The target is the dATP/dGTP diphosphohydrolase N-terminal domain-containing protein from a candidate division WWE3 bacterium.

Target sequence: MTLDDVLALKERHAETWRDQPESYWCARLMQEVGELASALVGDHEHSSDWELAQIASIALNWLELRGDIREVREAKAEDDPR

Starting minibinder sequence: MSAFLKKFARDFILLGLVIYAILRILARLGGTEDPEFREFVRRSYGTVSDMVRSMDRFARTGDPRDEERIRRSAGELEESSRRLLRRVERRR

The predicted pose of the binder on its target:
Amino acid sequence: MTLDDVLALKERHAETWRDQPESYWCARLMQEVGELASALVGDHEHSSDWELAQIASIALNWLELRGDIREVREAKAEDDPR
Amino acid sequence: MSAFLKKFARDFILLGLVIYAILRILARLGGTEDPEFREFVRRSYGTVSDMVRSMDRFARTGDPRDEERIRRSAGELEESSRRLLRRVERRR
Repeated sequence: MTLDDVLALKERHAETWRDQPESYWCARLMQEVGELASALVGDHEHSSDWELAQIASIALNWLELRGDIREVREAKAEDDPR
Repeated sequence: MSAFLKKFARDFILLGLVIYAILRILARLGGTEDPEFREFVRRSYGTVSDMVRSMDRFARTGDPRDEERIRRSAGELEESSRRLLRRVERRR
């Protein structure tokens, strides 16, 4: 599993879950955290690289969304000073 | 307890502490008006904290009671996540 693979997953999720709210991304992240924990205790010899890559890709999209929300809020306030 | 499990348990604990801190900050900042999301965040950081502690004990002792606690907490997190996803999902 490479950084390029994580970034490819990030782009796929960004398209698949386009326009979803912050709460959706948070819930997807927590879902993967639960799946990672279950995999670790249920398969002592299994690699969890996939679950970690999913977590990273979702976190990157969530972080990007938070930055976009902040930028839109600032631009809206500037355009409508009332 | 295999060396593989001990290594990944440590990585999960470190990740869990980061997630716990993020969720705790979100719960305190109140950056959303959705009360279901706020409650989900509050419950999630409690559940993640419990999973981190249980994983730490399981990695050290192999106690099957801690394995069961981890599975139960993971199931609760997955189920609450699924409920929130259905609630907040925007249809195109």

All structures and binding outcomes here are computed predictions, not measurements.

Round 1 applies M55A and R92Q to the starting design and gives a poorer predicted binder. Binder Met55 rests against target Leu40 and Val41, and alanine loses that hold. At the binder's tail, Gln92 hydrogen-bonds to target Gln20, replacing arginine's bonds to the target backbone at Glu15, Thr16 and Arg18. Either change could be costly, and the starting design remains the current lead.

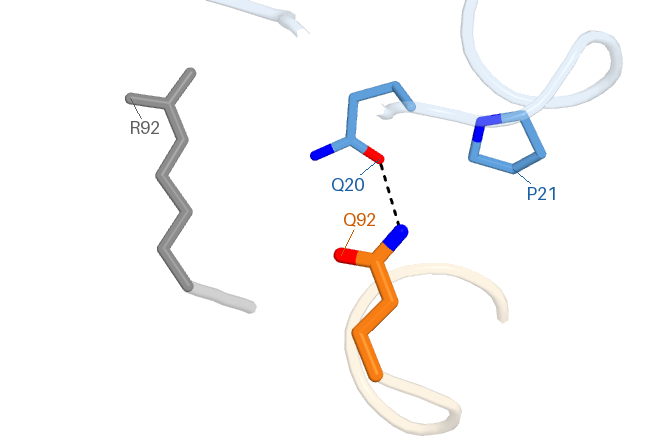
R92Q near target Gln20 and Pro21, with the old binder overlaid on the new pose; close-ups show old side chains in gray, new ones in orange and target residues in blue. The close-ups each come from a single predicted structure, whose polar contacts are dashed; only those that persist from model to model count as bonds in the text.

Round 2, I19T with M55L, is a predicted loss. In the current lead, Ile19 meets target Met30 and Val33, while Met55 covers target Leu40 and Val41. The variant cannot be placed reliably, so its contacts are unknown. A small polar threonine may suit the first hydrophobic patch poorly, or branched leucine may lack methionine's reach at the second.

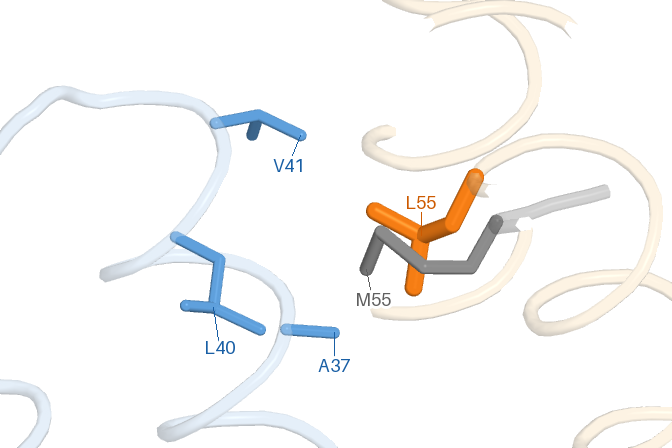
M55L beside target Ala37, Leu40 and Val41.

Round 3 combines S81M and L85W, and the modelled interaction gets much weaker. Binder Ser81 sits against target Ala27 and Gln31, hydrogen-bonding to the backbone, and binder Leu85 lies against target Tyr24, Ala27 and Arg28. No dependable arrangement emerges for the variant. Enlarging side chains on successive turns of a closely fitted helix plausibly crowds the interface.

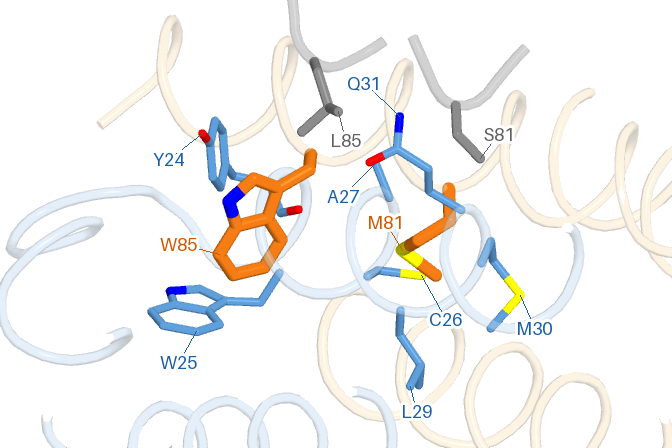
L85W and S81M, overlaid on the earlier design's pose, with target Tyr24, Ala27, Met30 and Gln31.

With F4K and E78I, round 4 is predicted to bind more tightly. Binder Glu78 places a negative charge near target Glu35, whereas Ile78 fits against target Gly34 and Glu35 without that repulsion. The relief may outweigh losing Glu78's hydrogen bond to the target backbone and Phe4's contacts with target His44 and Glu45, although neither substitution is tested alone. Both enter the current lead.

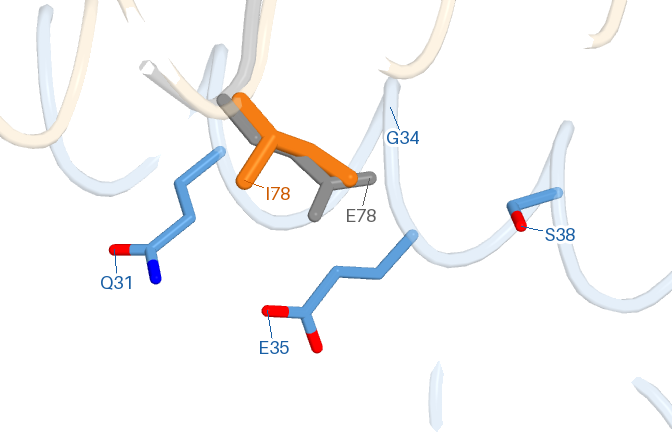
E78I with target Gln31, Gly34, Glu35 and Ser38.

Round 5 brings M1L and F37R, and a large predicted loss. Binder position 1 has no lasting contact in either form. Binder Phe37 lies across target Ser23 and Cys26, but arginine retains only Ser23. The likelier cause is therefore the exchange of a flat hydrophobic ring for a flexible, charged chain.

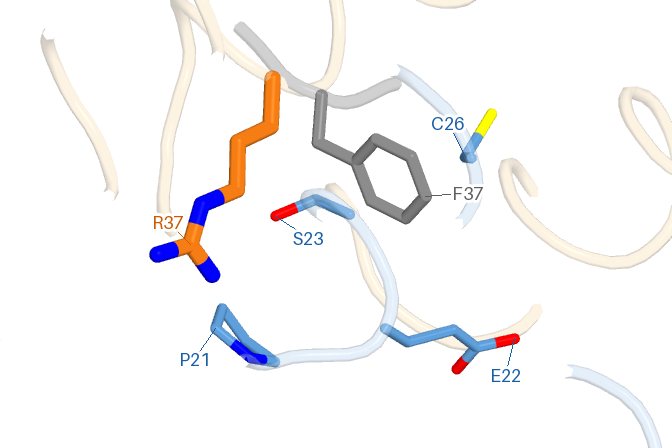
F37R near target Pro21, Glu22, Ser23 and Cys26.

In round 6, F58H and V88Y make a far poorer predicted binder. Histidine gives up binder Phe58's contact with target His44. Binder Tyr88 keeps valine's partners, target Ser23 and Tyr24, while reaching Pro21 and hydrogen-bonding to Ser23. Other contacts also form, but binder Leu84 leaves target Ala27. The larger ring may disturb how the helix sits, though the contacts do not readily explain so large a drop.

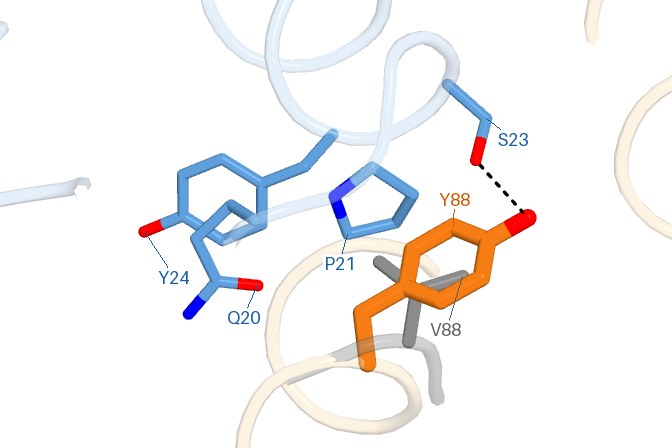
V88Y with target Gln20, Pro21, Ser23 and Tyr24.

Round 7, carrying F37T and R82L, is predicted to bind much more weakly. Binder Thr37 only grazes target Ser23 and misses Cys26. Binder position 82 is marginal before and after, and contacts with target Met30, Ser38 and Trp62 drop away elsewhere. Together with round 5, this suggests that the Phe37 ring helps anchor the binder, although each test includes a second substitution.

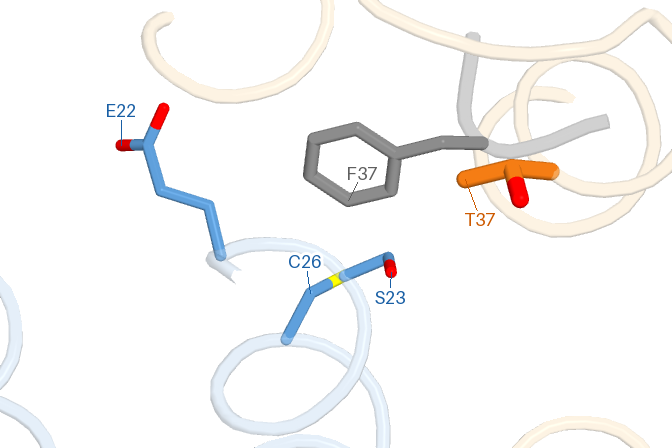
F37T beside target Glu22, Ser23 and Cys26.

Round 8 pairs L26R with E67L, for a large predicted loss. Binder Arg26 stays against target Trp62 and adds a salt bridge to target Glu22, while binder Leu67 touches target Val41 as glutamate does. These contacts leave the result unexplained. One possibility is that partly burying a charge costs more than the salt bridge returns.

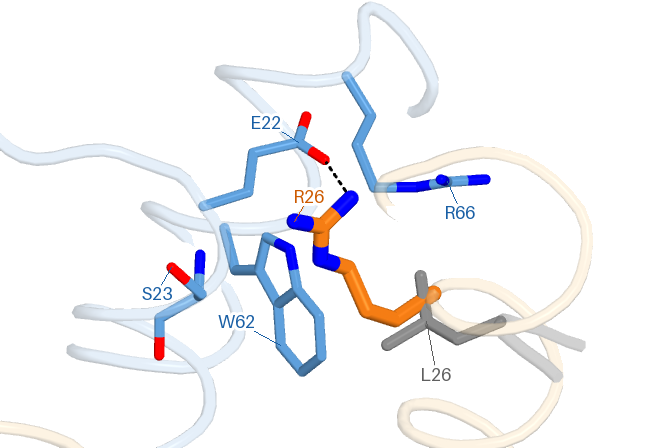
L26R among target Glu22, Ser23, Trp62 and Arg66.

Round 9 introduces I19D and F40Y, and the modelled interaction gets weaker. Binder Asp19 hardly reaches target Met30 and Val33, both of which isoleucine covers. Binder Tyr40 keeps target Ala27 and Met30 but loses Cys26. Both substitutions bring polar groups to a hydrophobic surface, which probably offers little compensation for the water they must shed.

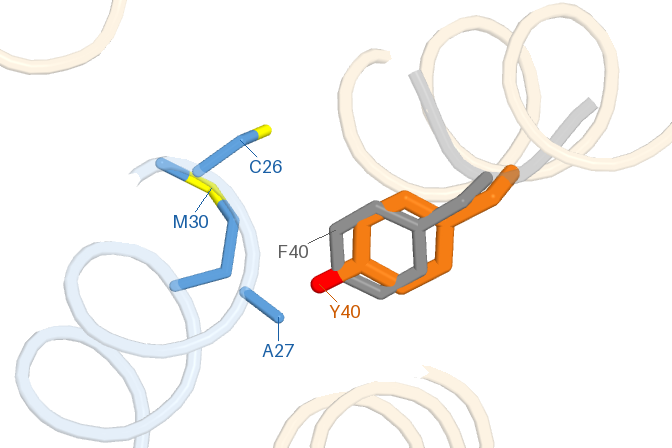
F40Y with target Cys26, Ala27 and Met30.

L23V and L85E, in round 10, yield a poorer predicted binder. Binder Val23 still meets target Met30. Binder Glu85 gains a salt bridge to target Arg28 and hydrogen bonds to target Tyr24 and Gln31, but gives up leucine's contact with Ala27. Hydrophobic contacts with target Met30, Ile55 and Trp62 also disappear elsewhere, so the new polar bonds may not repay the lost packing.

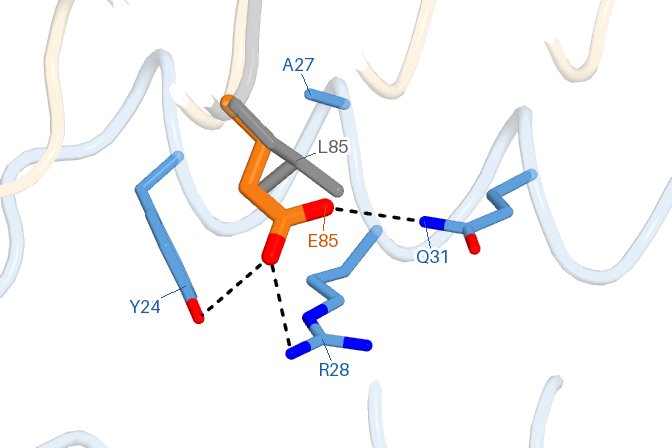
L85E with target Tyr24, Ala27, Arg28 and Gln31.

Round 11 makes the binder substitutions K6R and V41K, for a predicted gain. Position 6 has no persistent target contact, and position 41 only brushes target Cys26 as either valine or lysine. Elsewhere, binder Met55 loses target Leu40, so the contacts offer no clear reason for the improvement. Both substitutions are carried into the current lead.

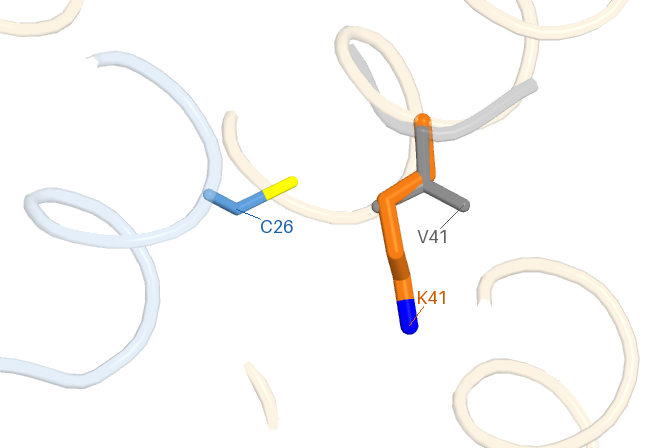
Binder V41K near target Cys26.

Round 12 tests S2M with I22E and is predicted to bind far more weakly. Binder position 2 stays off the interface. Binder Ile22 leans on target Trp62, a contact glutamate fails to keep, and binder Ile19 also parts from target Val33. Although binder Leu23 now reaches the tryptophan, its broad ring seems to need a hydrophobic partner at position 22.

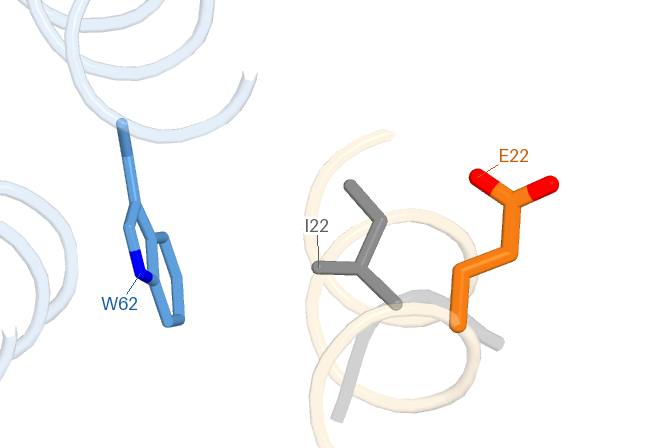
I22E beside target Trp62.

In round 13, with L85I and R92Q, the modelled interaction gets stronger. Binder Ile85 preserves leucine's contacts with target Tyr24, Ala27 and Arg28, and nearby binder Glu89 gains a hydrogen bond to Tyr24 and a salt bridge to Arg28. Binder Gln92 bonds to target Gln20, as in round 1, but this time the arginine it replaces has no stable contact to lose. Adding polar bonds while preserving the packing may explain the gain, and both substitutions join the current lead.

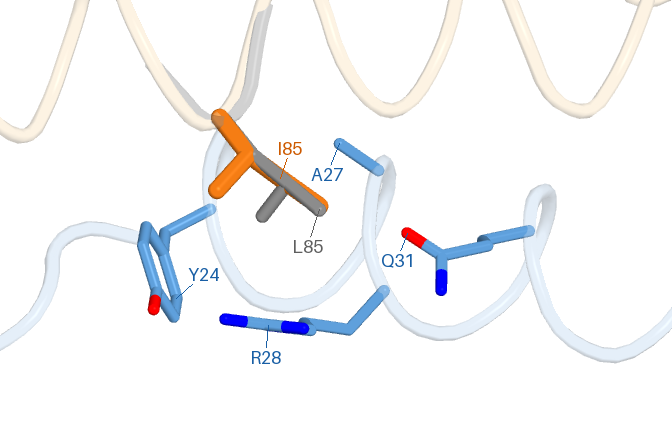
L85I with target Tyr24, Ala27, Arg28 and Gln31.

Round 14, D11L with R72I, leaves predicted binding about the same. Binder position 11 touches target Leu40 as either aspartate or leucine, and binder position 72 engages nothing on the target. The extra hydrophobic surface finds no new partner, and the current lead is kept.

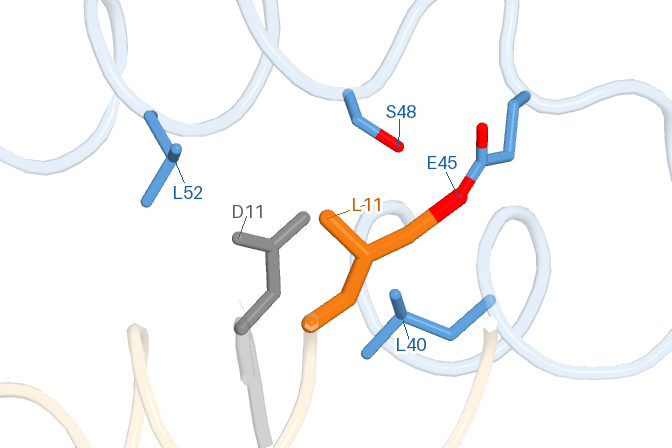
D11L near target Leu40, Glu45, Ser48 and Leu52.

Round 15 repeats D11L alongside I22A and gives a predicted loss. Binder Ala22 falls short of target Trp62, and here binder Leu11 loses target Leu40. Because D11L is tolerated in round 14, suspicion falls on I22A. Read with round 12, it suggests that position 22 needs bulk as well as nonpolar character.

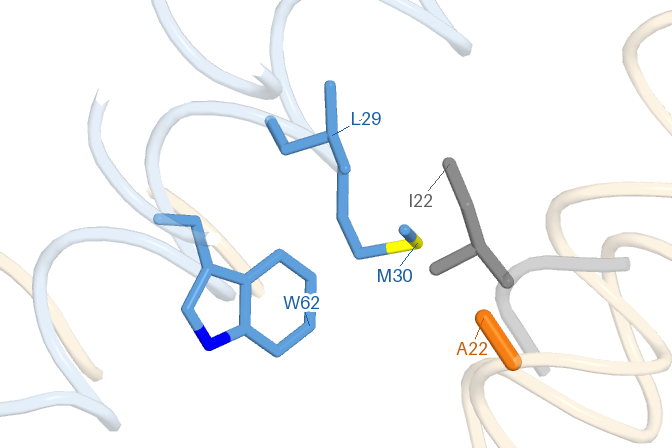
I22A with target Leu29, Met30 and Trp62.

R24P and R28F, in round 16, leave the modelled interaction essentially unchanged. Neither binder position holds a target contact before or after. Proline usually strains a helix, and the new contacts of binder Phe8, Asp11 and Leu14 with target His44, Ser48 and Leu52, respectively, may reflect a shift in this one. Neither substitution is retained.

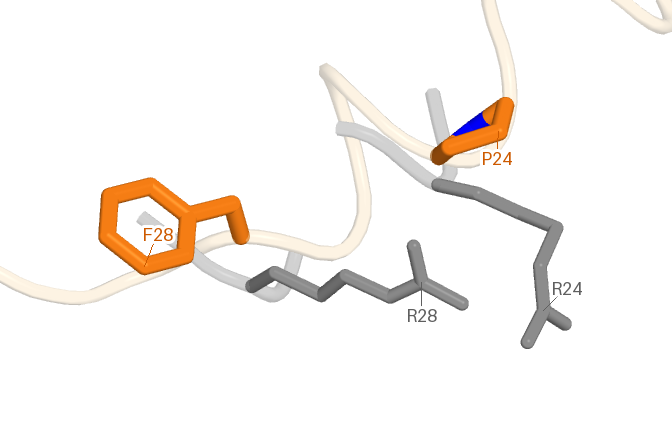
R28F and R24P, with no target residue near enough to draw.

Round 17 combines L15Y and L23F and is predicted to bind about as tightly as the current lead. Binder Leu15 only skims target Leu36 and Ile55, whereas tyrosine settles against target Leu36, Leu40, Ser48 and Leu52. Binder Phe23, however, loses leucine's contact with target Met30. The effects may cancel, or both may be small, and the current lead stands.

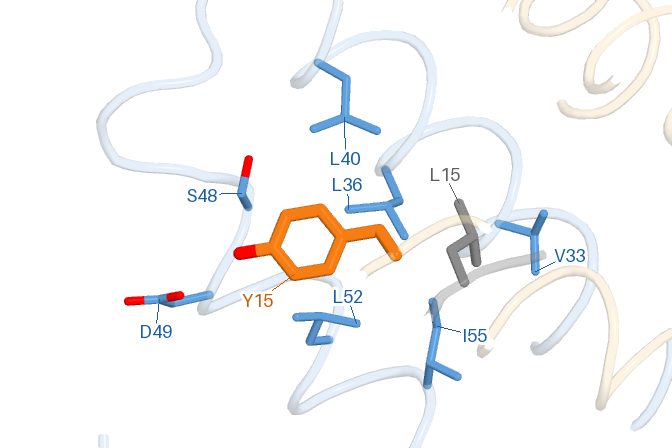
L15Y among target Leu36, Leu40, Ser48, Leu52 and Ile55.

The best design overall comes from round 13 and carries F4K, K6R, V41K, E78I, L85I and R92Q. It is a far better predicted binder than the start, with a confidently modelled interface.

Final sequence: MSAKLRKFARDFILLGLVIYAILRILARLGGTEDPEFREFKRRSYGTVSDMVRSMDRFARTGDPRDEERIRRSAGELIESSRRLIRRVERRQ

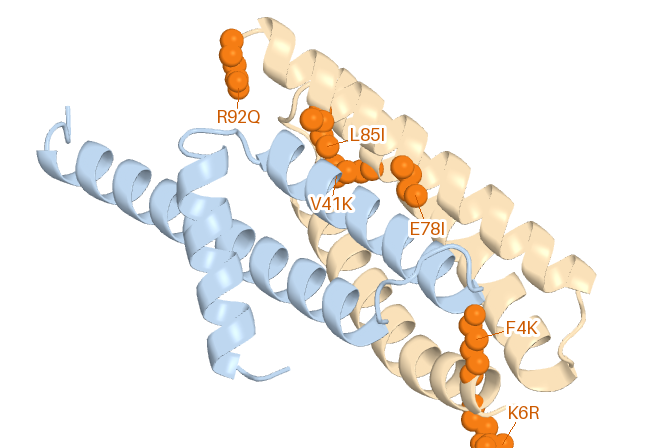
The whole final complex, with the target pale blue, the binder pale orange and side chains that differ from the start as orange spheres.

The predictions favor a binder that lays a largely hydrophobic face along the target helix from Ser23 to Val41 and also covers target Trp62. On the binder, that means phenylalanines at 37 and 40 around target Cys26, aliphatic side chains at 19, 23 and 77 over target Met30 and Val33, and substantial nonpolar residues at 22 and 26 against the tryptophan. They also favor keeping binder Met55, a small Ser81 and a compact Val88, with a branched aliphatic residue at 85 and an uncharged one at 78, opposite target Glu35.

Polar contacts appear most useful around the rim, where binder Arg71, Arg82, Glu89 and Gln92 pair with target Asp43, Glu35, Arg28 and Gln20, respectively. The predictions argue against charging or shrinking the central hydrophobic residues, adding bulk at binder positions 81, 85 and 88, or trading packing for a new salt bridge. Since every round changes two residues, these preferences for individual positions remain inferences.